# Mutating a minibinder against an OmpH family protein

The target is an OmpH family outer membrane protein from Blattabacterium.

Target sequence: MKKNTILYCLLFFLFFGIFGKGRSLHSKECNQKIVCLNSLILVEKMPEFYKAQKELDKLSKNHENTLEKLAKEFHKKAEKFQKNKNPILKKELEILQARAHAYQKNAADDLAKKQNNLLNPIYKKIENAINRVMDKDQTIIRVDDCSPGKGVLVNKGIDITEEVKKELGI

Starting binder: MARRYRKKLKKRRSSSNGYSDFFDAVREPYVPKYYDKLDEIDDEIDDMWDAINDDDGGGSSKKRKKRRRLRRRLA

Backbone model:
Amino acid sequence: MKKNTILYCLLFFLFFGIFGKGRSLHSKECNQKIVCLNSLILVEKMPEFYKAQKELDKLSKNHENTLEKLAKEFHKKAEKFQKNKNPILKKELEILQARAHAYQKNAADDLAKKQNNLLNPIYKKIENAINRVMDKDQTIIRVDDCSPGKGVLVNKGIDITEEVKKELGI
Amino acid sequence: MARRYRKKLKKRRSSSNGYSDFFDAVREPYVPKYYDKLDEIDDEIDDMWDAINDDDGGGSSKKRKKRRRLRRRLA
Repeated sequence: MKKNTILYCLLFFLFFGIFGKGRSLHSKECNQKIVCLNSLILVEKMPEFYKAQKELDKLSKNHENTLEKLAKEFHKKAEKFQKNKNPILKKELEILQARAHAYQKNAADDLAKKQNNLLNPIYKKIENAINRVMDKDQTIIRVDDCSPGKGVLVNKGIDITEEVKKELGI
Repeated sequence: MARRYRKKLKKRRSSSNGYSDFFDAVREPYVPKYYDKLDEIDDEIDDMWDAINDDDGGGSSKKRKKRRRLRRRLA
């Protein structure tokens, strides 16, 4: 019975050796790589990014026009106040300055909210495409942004921008 | 007020992980572009209001311009 027990232990040891070797092969990343993606080139080709840019430009211009009207109104009342130092006009100028300031704050918040609503789905779409590229090539362990000014001074890494474009259908 | 908004945006980027940094190149051109003109108009109104409240108008315009430049550098 002891010889059969030793034989089973040997067989289990060989079986564990195969599984352990398989797990070592899963964690065997001698060929692991860090690749890069140019996010600026990628988004420039996405139609939804162009549409988002147009919507943000329009919203920004509308807020600019409204704030310019307030500034023109302020300037007119300021000229009247210079000619006639009426305390009522000074109070009106104070109220108008507060209105313009409050509007600028609300416009900035509106732009930030609109930007997030328009761009976040685009970022999610790109993220999903990157994940699909990484699923197809398990040697990729990290994707860096190699757009200009992102801290990549020398780009000798593999650029996956075209693979990600293919996944996005652009 | 525009300085606080710009500081809020910088704070978000500086504390971000890899994905947040990844998209900063896309965000950065848009955020300054959209807010700079609104900030300029708000600053024009503030300059006119300060001139109304400052009886020594000749020197105060130069001091405001210096303060505005300092605010931008600190933001």

Every structure here, and every gain, loss or tie in binding, is a computed estimate rather than a measurement.

## F to W at position 23

The starting binder is the incumbent, or best design so far. Its loop residue F23 packs against target Y123 and I126. What does a larger ring do?

Prediction: Computed binding holds steady, and the incumbent stays. W23 keeps the same partners, suggesting that extra bulk adds little.

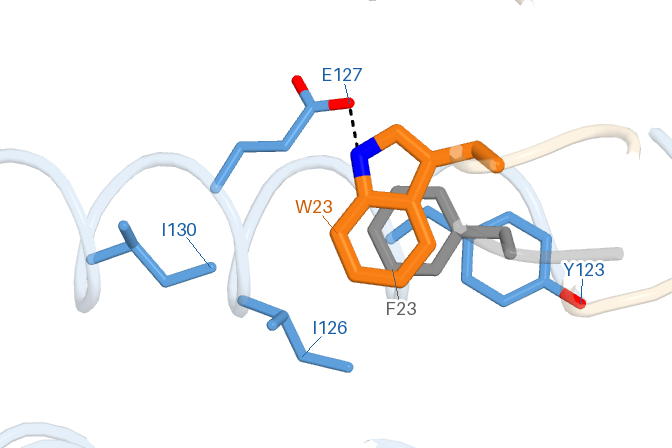
F to W at position 23 near target Y123, I126, E127 and I130, with the old side chain gray, the new orange and target residues blue. Only one of the repeated predictions is pictured each time, with dashes for its possible hydrogen bonds; the discussion ignores those that don't recur across predictions.

## F to Q at position 23

What if a polar side chain replaces that same ring against target Y123 and I126?

Prediction: Predicted affinity is essentially unchanged, so F23 stays. Q23 touches only Y123, but binder F22 picks up I126, perhaps compensating.

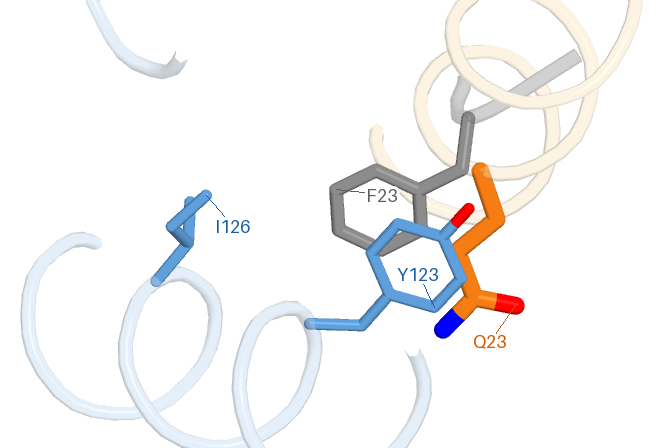
F to Q at position 23, with target Y123 and I126.

## A to L at position 25, V to I at 26, K to E at 37, I to Y at 41

In the loop, A25 touches target L40 and K150, and V26 meets S39, V43, F49 and Y123. In helix 2, K37 touches target E64, and I41 meets L67 and E68. How does this mutant fare?

Prediction: Computed binding goes down, and the incumbent stays. No reliable binding arrangement emerges, so contacts cannot explain the loss.

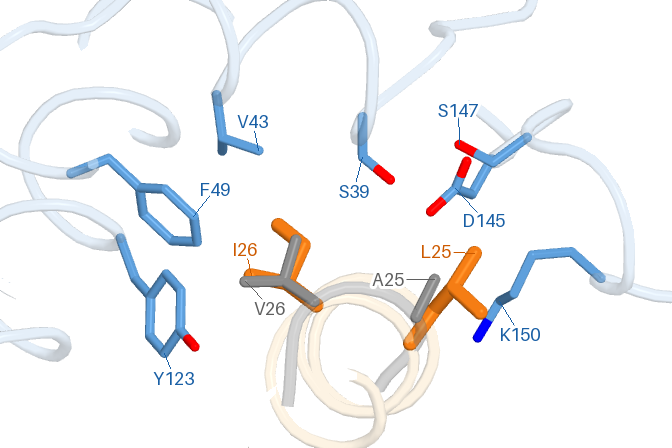
V to I at position 26 and A to L at 25, near target S39, V43, F49 and K150.

## Y to K at position 30, Y to A at 34, Y to F at 35, L to I at 38

Loop residues Y30 and Y34 hydrogen-bond to target Q53 and D57, respectively. In helix 2, Y35 bonds to the target's A112 backbone, and L38 packs against H63 and L67. What follows?

Prediction: The set is predicted to impair binding and is dropped. Those tyrosine hydrogen bonds vanish, possibly outweighing A34's backbone bond to target S60 and I38's added packing on A107 and A108.

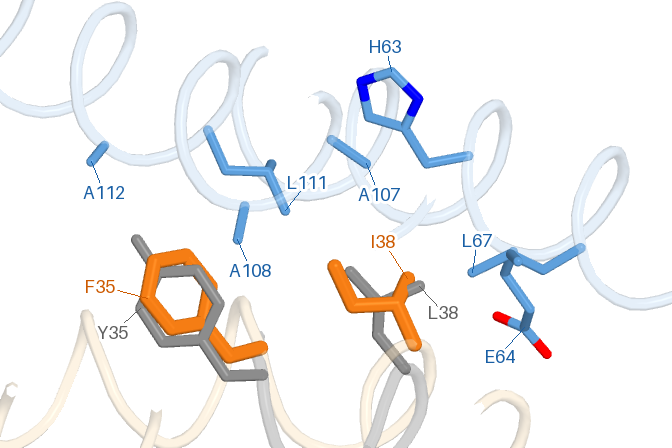
L to I at position 38 and Y to F at 35, near target H63, L67, A108 and L111.

## V to F at position 26, R to H at 27, K to M at 33, L to F at 38

V26 and R27 both touch target Y123, loop residue K33 forms a salt bridge with target D57, and L38 meets H63 and L67. Does binding change?

Prediction: Predicted affinity decreases, and the incumbent stays. F38 touches more target surface and H27 bonds to Y123, but F26 loses F49 and M33 has no stable partner. The missing salt bridge may contribute.

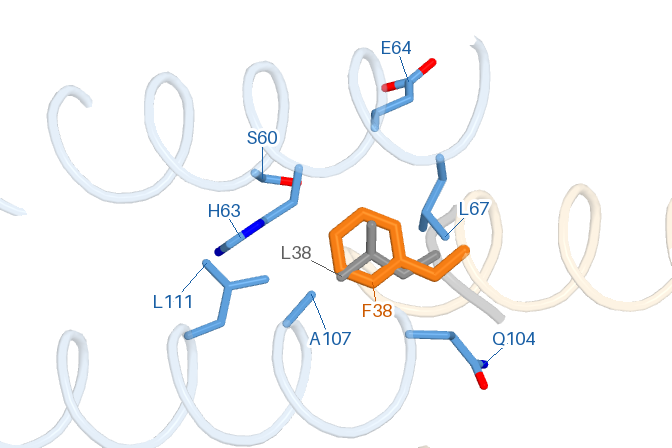
L to F at position 38, among target S60, H63, L67 and L111.

## Y to H at position 34

Y34 packs against target L56, D57 and S60 and hydrogen-bonds to D57. What does a smaller, more polar ring do?

Prediction: Computed binding goes up, making this mutant the incumbent. H34 hydrogen-bonds to target E64, bonds through its backbone to S60 and touches K61. The binder shifts, bringing Y5 of helix 1 onto target L111 and Q115. The gain may reflect this repositioning as well as histidine's fit among polar neighbors.

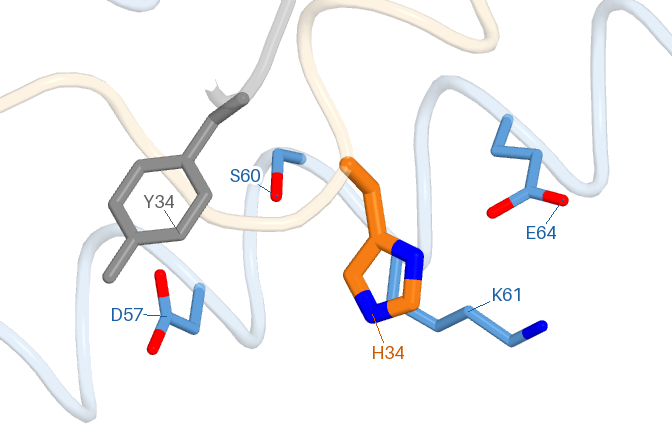
Y to H at position 34 near target D57, S60, K61 and E64, with the old binder overlaid on the new pose.

## R to N at position 13, Y to N at 19, P to I at 32

R13 in helix 1 grazes target N116. In the loop, Y19 touches target N120, and P32 rests on L56 and L111. What is the effect?

Prediction: Predicted affinity decreases, so none is kept. N13 and I32 lack stable contacts, N19 only brushes target E127, and binder Y5 loses L111. Proline's rigidity may have helped position the chain.

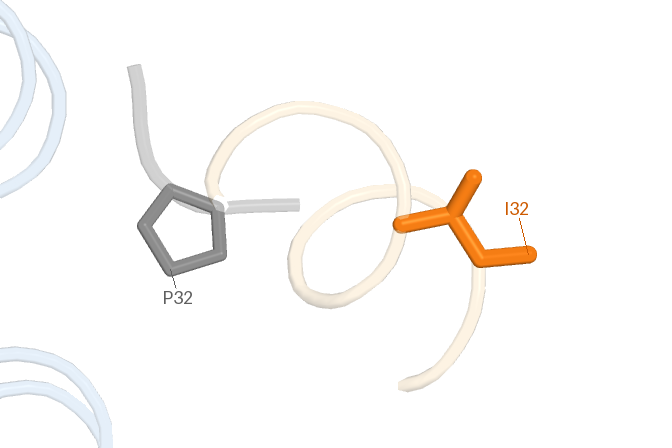
P to I at position 32, with the old binder overlaid on the new pose and no target residue close enough to draw.

## V to I at position 26

V26 now only skims target S39, D145 and K150. Does an extra methyl group matter?

Prediction: Computed binding stays level, and V26 remains. I26 settles against S39, apparently too small a gain to count.

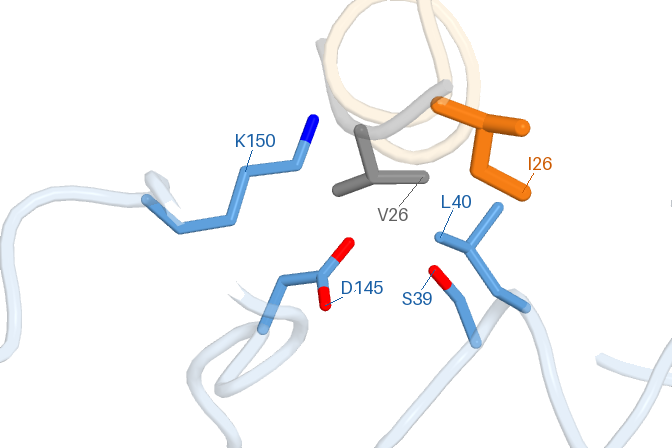
V to I at position 26, near target S39, L40, D145 and K150.

## S to K at position 20, K to E at 37, M to T at 48

Loop residue S20 hydrogen-bonds to target E127. In helix 2, K37 touches target E64 and M48 touches F74. How do the mutations compare?

Prediction: Predicted affinity barely moves, and the incumbent stays. K20 loses the bond, E37 puts like charge beside E64, and T48 touches F74 and H75. The contacts do not explain the tie.

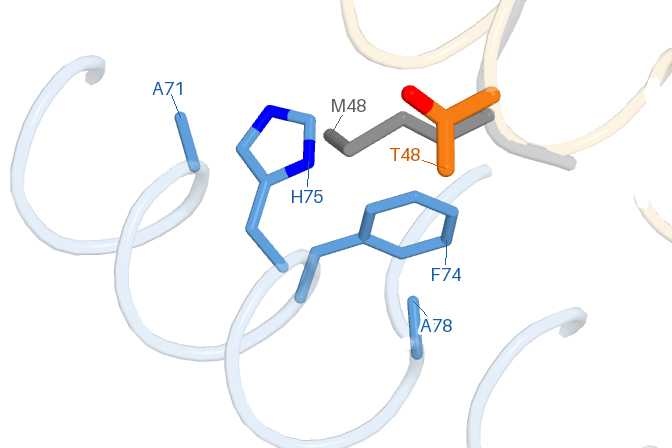
M to T at position 48, near target F74 and H75.

## M to W at position 48

What happens when a large aromatic replaces M48 against target F74?

Prediction: No real change in binding is predicted, so M48 stays. W48 adds packing on target H75 and A78 and a hydrogen bond to H75. Binder W49 and I52 lose F74, however, which may cancel the benefit.

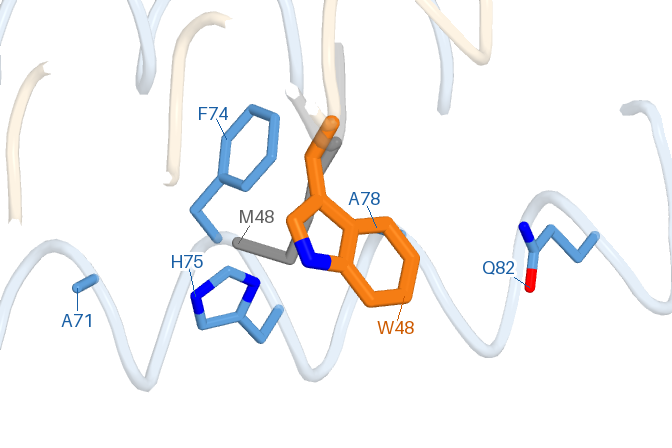
M to W at position 48, near target F74, H75 and A78.

## K to R at position 8, A to D at 25, I to L at 45

K8 in helix 1 touches target A108 and pairs with D109. A25 now has no stable partner, and I45 in helix 2 meets target A71, F74 and Q97. Which way does binding move?

Prediction: The mutations are predicted to improve binding and all enter the incumbent. R8 keeps the salt bridge, D25's backbone bonds to target K150, and L45 retains A71 and F74. Binder E44 also bonds to target H75. The added hydrogen bonds may help, but no mutation is tested alone.

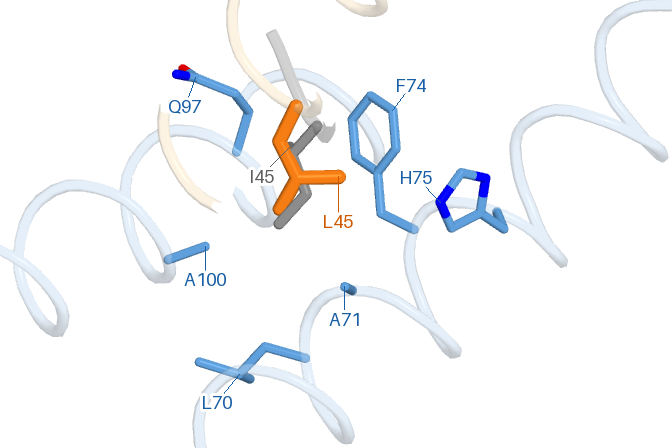
I to L at position 45, near target A71, F74 and Q97.

## V to I at position 26, V to A at 31, Y to M at 35

V26 grazes target K150, loop residue V31 has no lasting contact, and Y35 packs against target A108. What results?

Prediction: Computed binding goes down sharply, and the incumbent stays. I26 and M35 gain packing and A31 remains free, but binder Y5 and L9 lose hydrogen bonds to target L111 and N116. Since I26 alone was neutral earlier, the other mutations may be unsettling helix 1.

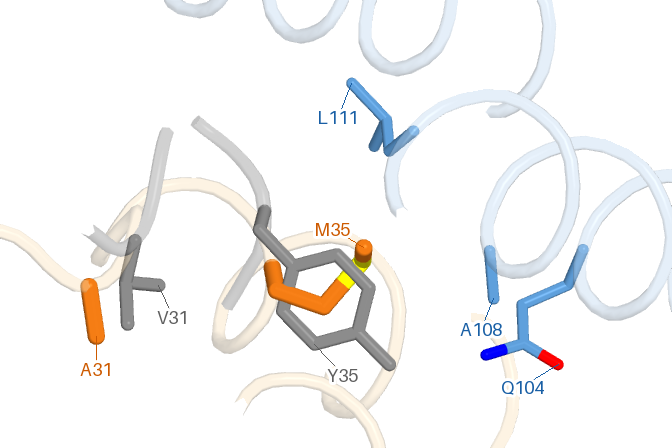
Y to M at position 35 and V to A at 31, with target Q104, A108 and L111.

## R to A at position 12, V to I at 26, K to F at 63, R to S at 67

R12 in helix 1 pairs with target D109 and touches A112 and K113. V26 grazes target K150, while K63 and R67 in helix 3 have no stable partners. How does this mutant compare?

Prediction: Predicted affinity increases, and it becomes the incumbent. A12 gives up the salt bridge, while I26 touches target D145 and bonds through its backbone to K150. F63 packs against target A78, E79 and Q82, and S67 hydrogen-bonds to H75 and E79. Binder L70, R71 and L74 also make contact, so recruiting helix 3 plausibly explains the joint gain.

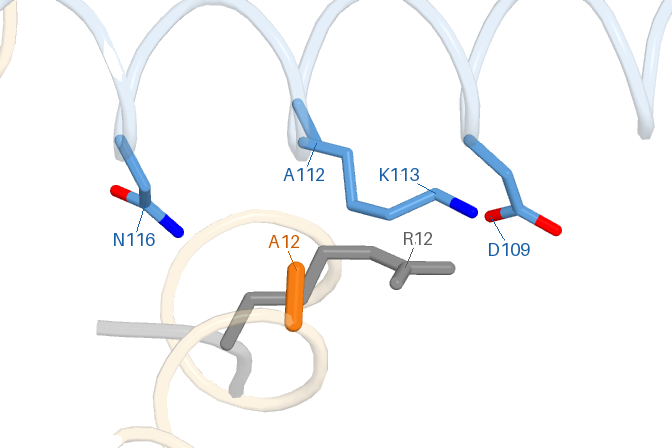
R to A at position 12, near target D109, A112 and K113.

## Y to L at position 5, R to V at 8, I to R at 26, L to W at 38

Y5 hydrogen-bonds to target L111 and Q115, and R8 to the K105 backbone while pairing with D109. I26 contacts target D145 and K150, and L38 meets H63, E64 and L67. What is expected?

Prediction: The set is predicted to impair binding and is dropped. L5 and V8 keep some packing but lose the polar links, and R26 only brushes K150. W38's broader contact apparently cannot compensate.

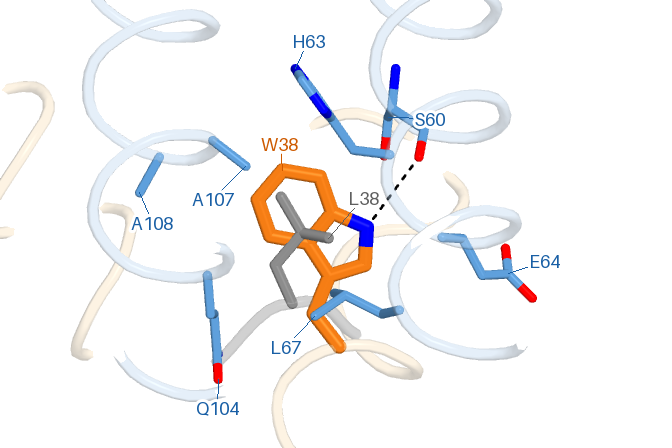
L to W at position 38, among target S60, H63, L67 and Q104.

## R to I at position 8, Y to H at 30, F to Y at 63

R8 pairs with target D109, Y30 packs against Q53 and L56 and bonds to D57, and F63 rests on A78, E79 and Q82. Where does binding go?

Prediction: Computed binding goes down, and the incumbent stays. H30 and Y63 add hydrogen bonds to target Q53 and E79, respectively, but H30 loses L56 and I8 loses the salt bridge. Both mutants with a hydrophobic residue at position 8 decline, hinting that charge matters there.

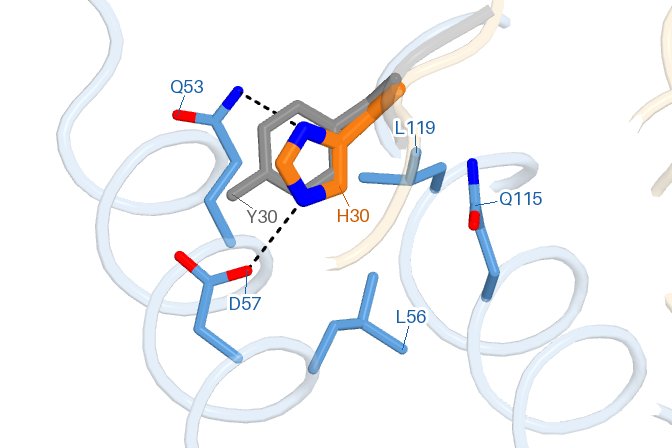
Y to H at position 30, near target Q53, L56 and D57.

## The final design

The best design carries R8, A12, D25, I26, H34, L45, F63 and S67. Its predicted affinity increases greatly over the start, and its interface is modelled confidently.

Final binder: MARRYRKRLKKARSSSNGYSDFFDDIREPYVPKHYDKLDEIDDELDDMWDAINDDDGGGSSKFRKKSRRLRRRLA

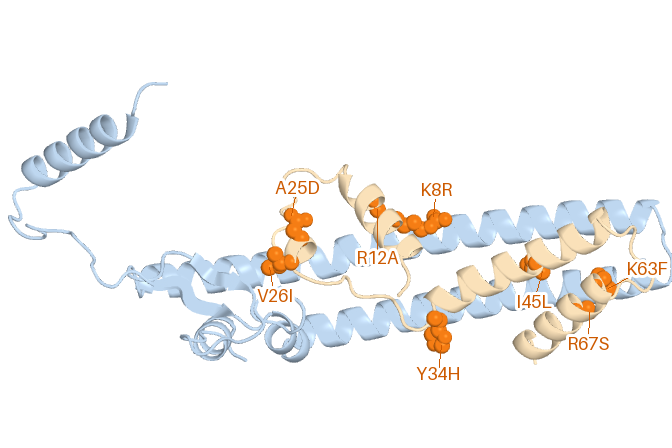
The final complex, with the target pale blue, the binder pale orange and mutated side chains as orange spheres.

## What the target wants

The predictions favor a binder that engages all three of its helices. In helix 1, they favor Y5 against target L111 and Q115, and a positive residue at position 8 beside target D109. In the loop, H34 facing target S60 and E64 is the only gain traced to a single mutation, while Y30 and P32 cover target L56.

Helix 2 supplies hydrophobic L38, L45 and W49 against the target surface spanning L67, A71 and F74, with D39 and D42 bonding to target Q104 and H101. Helix 3 is favored with aromatic F63 and small, polar S67 near target H75 and E79.

Positions 23 and 48 tolerate varied side chains. The predictions discourage stripping polar groups from positions 5, 8 and 35, replacing P32, or enlarging L38, though these warnings all come from combined mutations. More contact at one position does not by itself raise predicted affinity.